# Side-chain swaps in a minibinder for an mRNA interferase

The surface covered by the binder combined helices, strands and loops, with hydrophobic side chains lying among charged ones. It belonged to an mRNA interferase from unclassified Bacteroidota, possibly one domain of that protein.

Target sequence: MSESAPQPRRGDIWFAQHSPTRGREQRGDRPCLVVSHDLFNTGPADLVVACPMTTTERGVRWHVEITPPEANLDQRGFVMSEAVRSMAKGRFRRRVGAIEAGTMDRVEERLRILLDV

The starting binder had 80 residues and faced the target mainly through its third and fourth helices.

Starting sequence: NEMEEDIEKIAEIIREVMGGEAARKFREKLRKAKDSQKILLVIVAFALEALKRIKDEKLMEELANALQRVVAELEKEEEE

All structures and outcomes here were computed, and none was checked by experiment. Each mutant was made from, and compared with, the best binder so far, called the incumbent.

## Leucine 67 to phenylalanine

The predicted consequence of changing leucine 67 to phenylalanine was stronger binding. Both side chains lay against target Phe40 from helix 4, but an aromatic ring may have offered it a broader surface. Binder Leu41 also gained contact with target Leu111 and Leu114. This mutant became the incumbent.

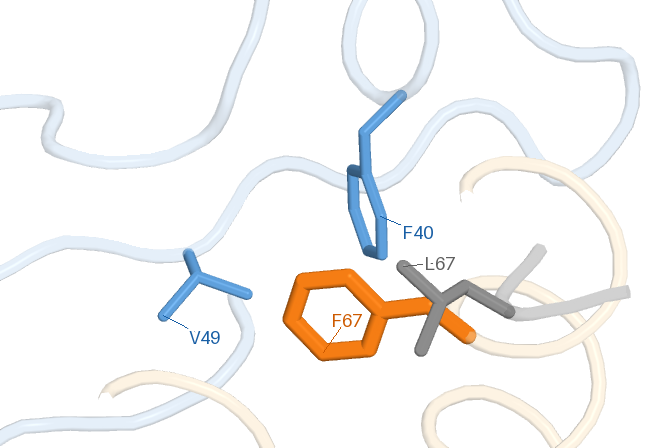
Leucine 67 (old, gray) to phenylalanine (new, orange), with target Phe40 and Val49 in blue. The close-ups each come from a single predicted structure, whose polar contacts are dashed; a bond that most other predictions lack is treated as absent in the text.

## Leucine 48 to lysine

With lysine replacing leucine 48, predicted binding went down. This helix 3 leucine had touched target Ser36. The lysine formed a salt bridge with target Glu108 but also approached target Arg10, and repulsion between the positive charges may have outweighed the gain. The swap was dropped.

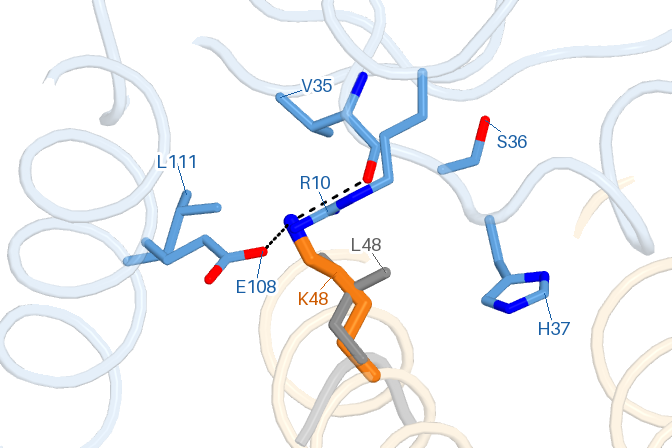
Leucine 48 to lysine, among target Arg10, Ser36 and Glu108.

## Glutamate 49 to arginine

The modelled affinity conferred by glutamate 49 to arginine far exceeded the incumbent's, and the swap was kept. The helix 3 glutamate had formed a salt bridge with target Arg112, whereas the arginine simply lay against it. Elsewhere, binder Lys29 and Phe46 gained contact with target Val117. Trading an ion pair for like charges does not explain the improvement, though the shifted neighbours may have contributed.

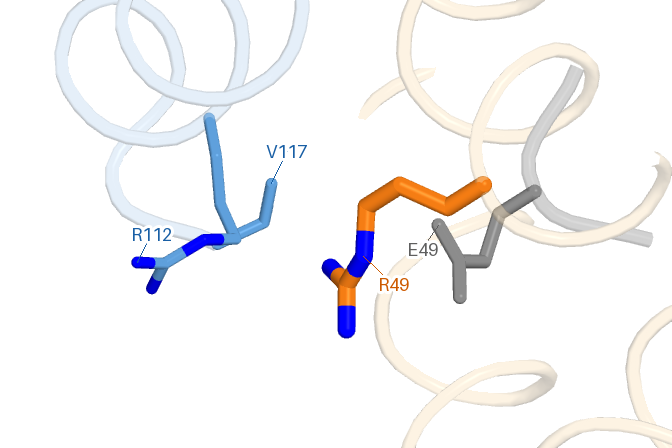
Glutamate 49 to arginine, beside target Arg112 and Val117.

## Leucine 40 to glutamate

Had leucine 40 to glutamate been adopted, the target would have been held far more weakly, by prediction. The helix 3 leucine had rested on target Val49 and Arg85. Glutamate instead hydrogen-bonded to target Ser86, while binder Gln37 lost its bonds to the backbone of target Glu82 and Val84. The new bonds probably could not repay those losses and the cost of taking a charge out of water.

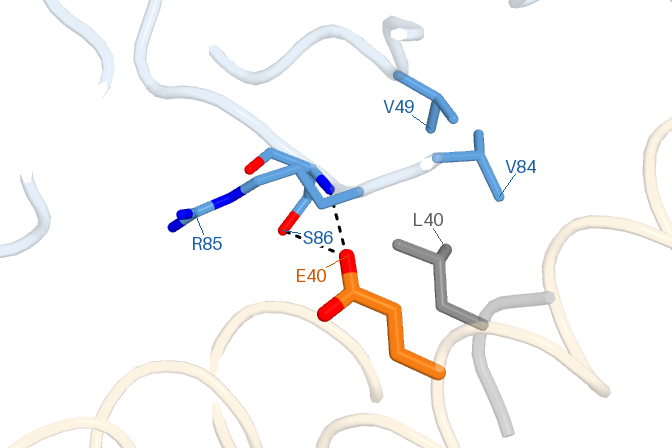
Leucine 40 to glutamate, near target Val49, Arg85 and Ser86.

## Methionine 60 to tyrosine, phenylalanine 67 to leucine, valine 71 to methionine

This triple mutant's affinity was estimated to be far below the incumbent's, and it was discarded. In helix 4, Met60 had covered target His37 and Leu39, while Phe67 and Val71 shared target Phe40. The mutant could not be placed reliably on the target, so its contacts were unknown and no single swap could be blamed.

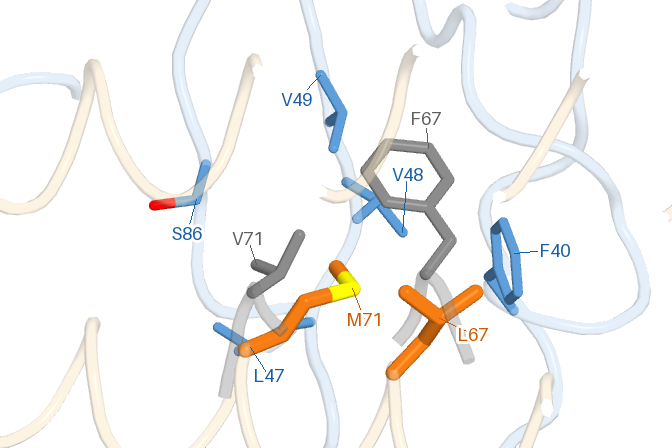
Valine 71 to methionine and phenylalanine 67 to leucine, near target Phe40, Leu47 and Val49.

## Arginine 49 to glutamate, phenylalanine 67 to leucine, glutamate 75 to valine

Together these swaps greatly weakened predicted binding and were rejected. Binder Glu49 recovered its salt bridge with target Arg112, and Leu67 still met target Phe40. In helix 4, Val75 only grazed target Leu47 and Ser86, losing the glutamate's hydrogen bond to the serine. Two earlier gains had been reversed at once, so the valine's share was unclear.

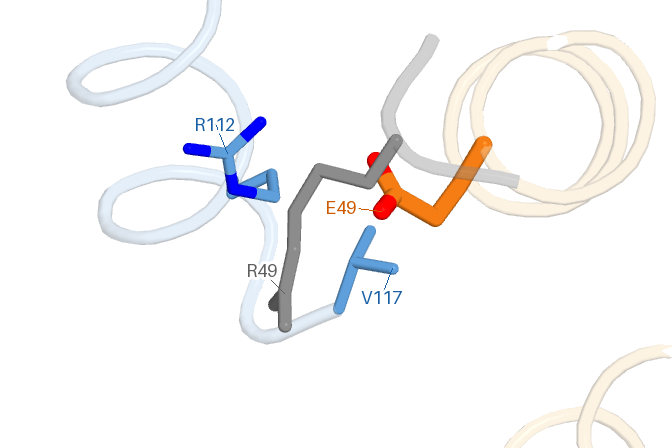
Arginine 49 to glutamate, beside target Arg112 and Val117.

## Alanine 45 to valine

Alanine 45 to valine on the binder left predicted binding about level. The helix 3 alanine had touched target Leu111, and valine reached Arg112 and Leu115 too. Other contacts slipped, including binder Leu41 with target Leu114, so the extra bulk seemed to redistribute packing without improving it. The incumbent stayed.

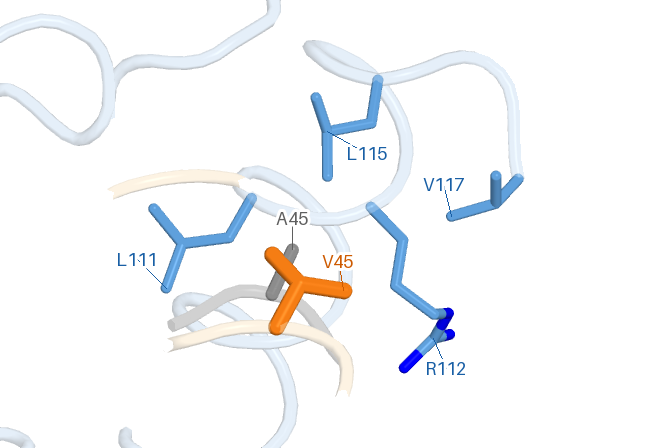
Alanine 45 to valine, against target Leu111, Arg112 and Leu115.

## Leucine 40 to phenylalanine

The computed affinity with phenylalanine in place of leucine 40 trailed the incumbent's, so leucine remained. The ring kept target Val49 and Arg85 and added Val84 and Ser86. However, binder Gln37 lost its bond to the backbone of target Glu82, and binder Val42 left target Leu115. As with glutamate here, new local contacts apparently came at the neighbours' expense.

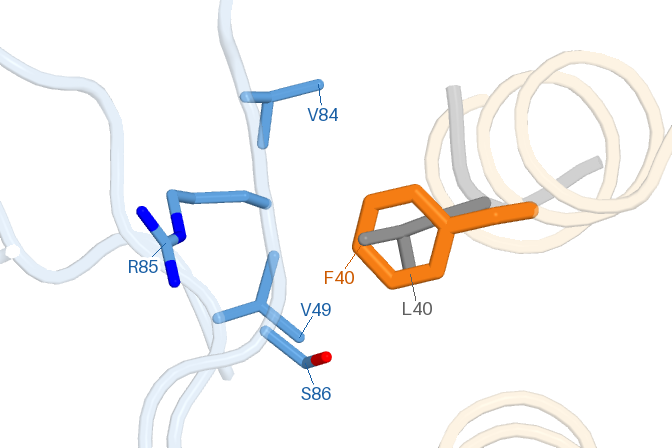
Leucine 40 to phenylalanine, with target Val49, Val84, Arg85 and Ser86.

## Valine 42 to threonine

Adopting valine 42 to threonine was expected to loosen the hold on the target greatly, and it was not kept. The helix 3 valine had nestled against target Leu115, which threonine hardly reached. The two side chains are similar in shape, so the likely trouble was a hydroxyl replacing a methyl group in nonpolar surroundings.

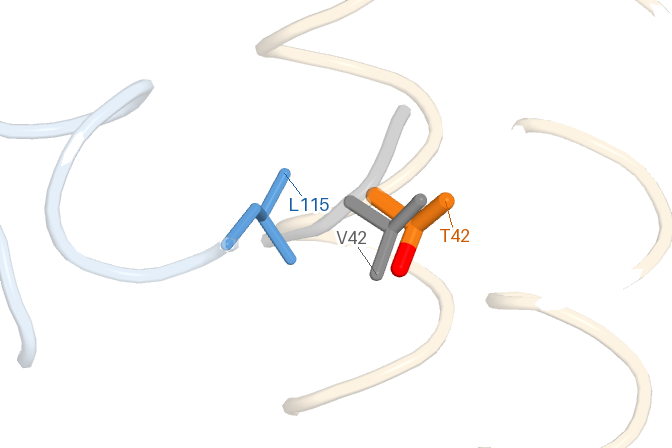
Valine 42 to threonine, next to target Leu115.

## Leucine 40 to tryptophan, valine 44 to isoleucine, phenylalanine 67 to isoleucine

Estimated affinity for this mutant was much lower than the incumbent's, and it was set aside. The original side chains had touched target Val49 and Arg85, Val84, and Phe40, respectively. No dependable bound arrangement emerged for the mutant. Crowding by tryptophan would fit the phenylalanine result at position 40, but that swap was not isolated.

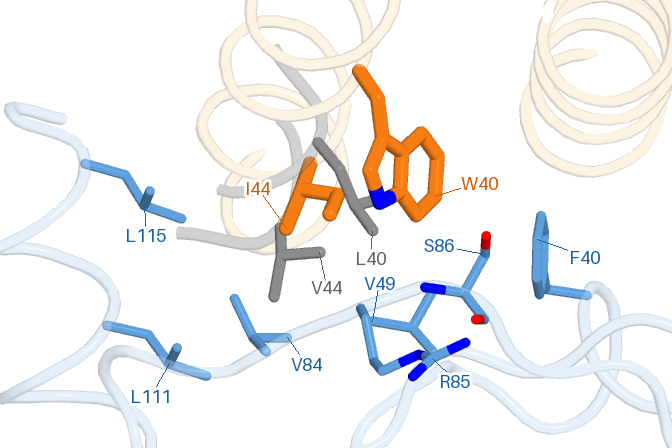
Leucine 40 to tryptophan and valine 44 to isoleucine, near target Val49, Val84 and Arg85.

## Valine 44 to isoleucine, glutamate 61 to leucine, phenylalanine 67 to methionine

The predicted consequence of these swaps was much weaker binding, and none was retained. Binder position 44, in helix 3, traded target Val84 for Val49. Position 61 only brushed target Leu39 before and after, and Met67 stayed on target Phe40. Losing the ring at position 67 may have mattered, although the effects could not be separated.

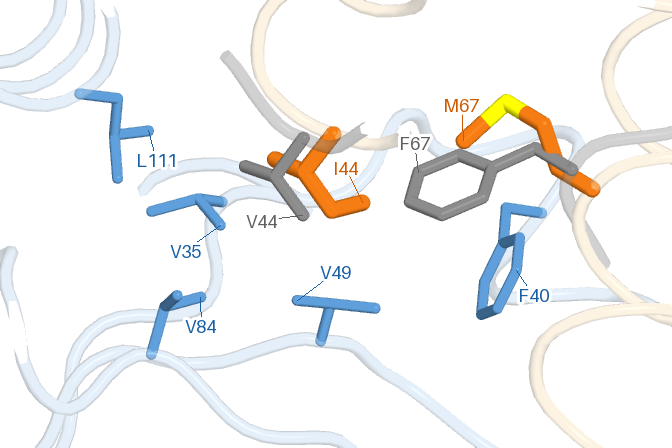
Valine 44 to isoleucine and phenylalanine 67 to methionine, with target Phe40, Val49 and Val84.

## Lysine 52 to histidine, alanine 64 to glutamate, glutamine 68 to arginine

With these swaps on the binder, predicted binding fell sharply, and the incumbent stood. Binder Lys52 had formed salt bridges with target Asp105 and Glu108, and Ala64 had touched target Leu39. Binder Gln68 had hydrogen-bonded to the backbone of target Phe40 and Gly43. The mutant's placement was too uncertain to show which interactions survived.

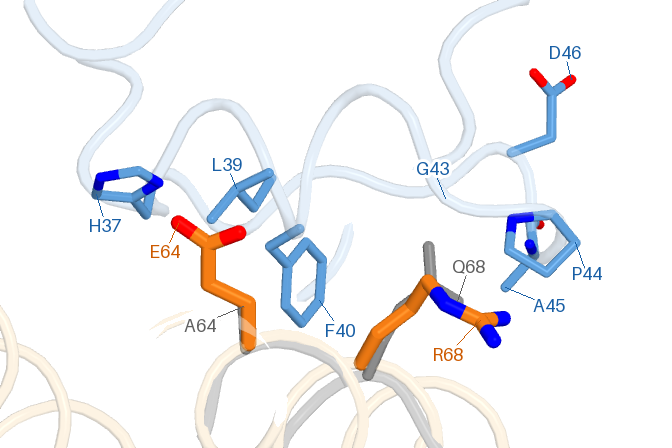
Glutamine 68 to arginine and alanine 64 to glutamate, with the mutant overlaid on the earlier design's pose near target Leu39, Phe40 and Gly43.

## Lysine 29 to arginine, glutamine 37 to serine, alanine 72 to tyrosine

The affinity modelled for this combination fell far short of the incumbent's, so it was dropped. In helix 2, Arg29 gained a salt bridge with target Asp116 but gave up the lysine's contact with Val117. Binder Tyr72 reached target Leu47, which alanine had scarcely met. Binder Ser37 lost both of the glutamine's bonds to the backbone of target Glu82 and Val84, a plausible but unproven cause.

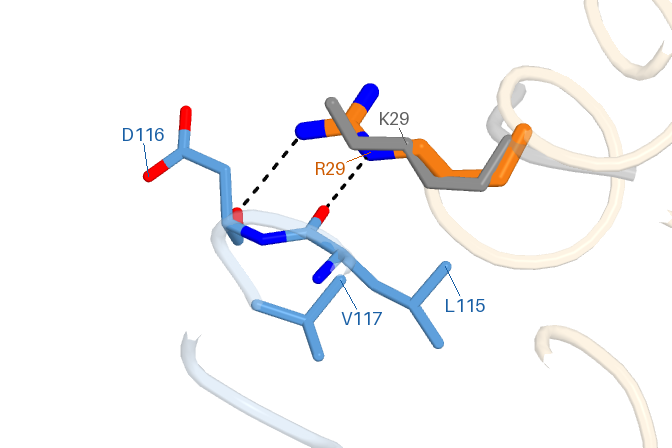
Lysine 29 to arginine, beside target Leu115, Asp116 and Val117.

## Glutamate 75 to isoleucine

Had glutamate 75 to isoleucine been adopted, the predicted grip on the target would have been far weaker. Isoleucine kept the contact with target Leu47 but could not hydrogen-bond to Ser86. Made alone, this swap suggested that the glutamate's polar tip mattered, consistent with the earlier mutant carrying valine here.

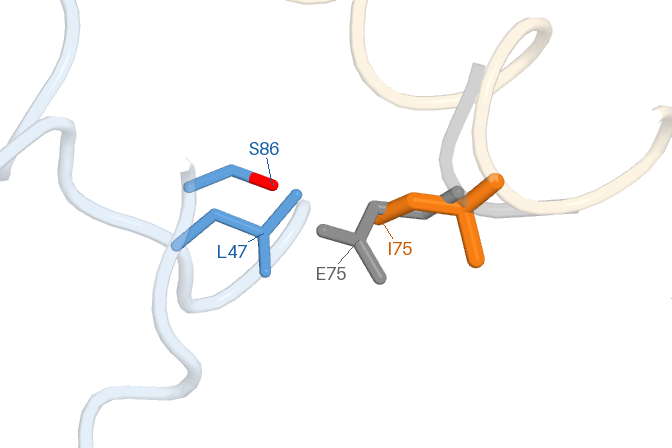
Glutamate 75 to isoleucine, near target Leu47 and Ser86.

## Leucine 51 to phenylalanine, arginine 53 to glutamate, phenylalanine 67 to tyrosine

This mutant's affinity was estimated to be higher than the incumbent's, and all three swaps were carried forward. Binder Phe51 lay on target His37 as leucine had, and position 53 made no lasting target contact in either form. Binder Tyr67 kept target Phe40 and added Val49, while binder Leu48 gained target Met104. Wider aromatic coverage may have helped, but no one swap could take the credit.

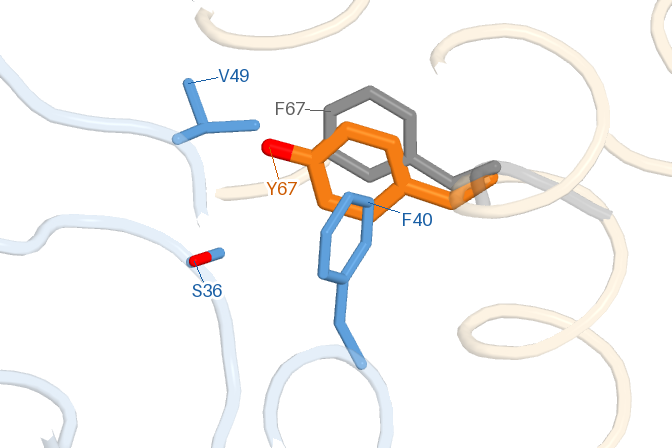
Phenylalanine 67 to tyrosine, with target Ser36, Phe40 and Val49.

## Alanine 45 to valine, glutamine 68 to serine, glutamate 75 to isoleucine

These swaps greatly weakened predicted binding and were not kept. Binder position 45 shifted from target Leu111 to Leu115. The short Ser68 lost the glutamine's bonds to the backbone of target Phe40 and Ala45, and Ile75 touched target Ser86 without bonding to it. Isoleucine alone had already been costly, so the serine's contribution remained uncertain.

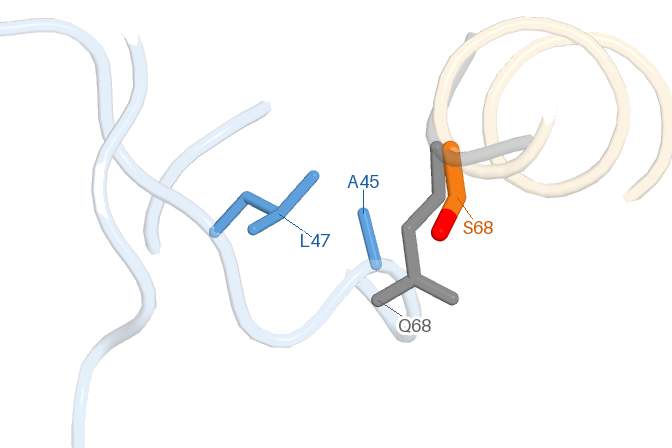
Glutamine 68 to serine, with the old binder overlaid on the new pose near target Ala45 and Leu47.

## The best design and what the predictions favor

The best design carried Arg49, Phe51, Glu53 and Tyr67. It had a confidently modelled interface and was predicted to bind far better than the starting binder.

Final sequence: NEMEEDIEKIAEIIREVMGGEAARKFREKLRKAKDSQKILLVIVAFALRAFKEIKDEKLMEELANAYQRVVAELEKEEEE

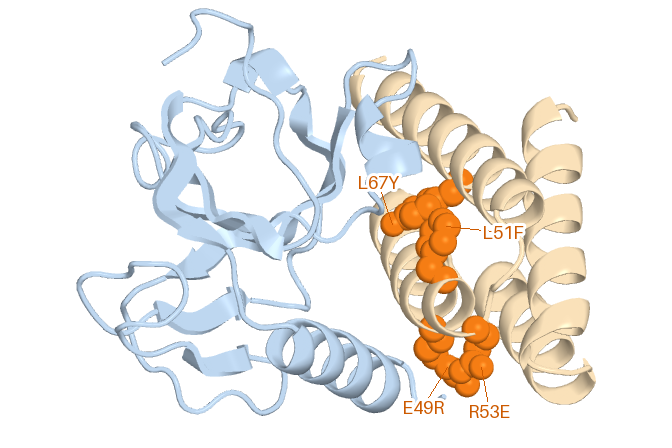
The final complex, with the target pale blue, the binder pale orange and side chains that differ from the start as orange spheres.

The predictions favored an aromatic side chain at binder position 67, flanked by Val71, over target Phe40 and Val49. Along helix 3 they favored aliphatic residues at positions 40, 42 and 48, with Leu41 and Val42 covering target Leu115. Position 45 tolerated alanine or valine.

Arginine was preferred at binder position 49, and in the final model it formed a salt bridge with target Glu108 despite lying near Arg112. Binder Glu75, bonded to target Ser86, also appeared important. Binder Gln37 and Gln68 bonded to the target's backbone and Lys52 paired with target Asp105, though these three were only ever changed alongside others.

The predictions argued against glutamate or a bulky ring at position 40, a hydroxyl at 42, lysine at 48 and a nonpolar replacement at 75. An added contact or salt bridge was not enough by itself to improve a design.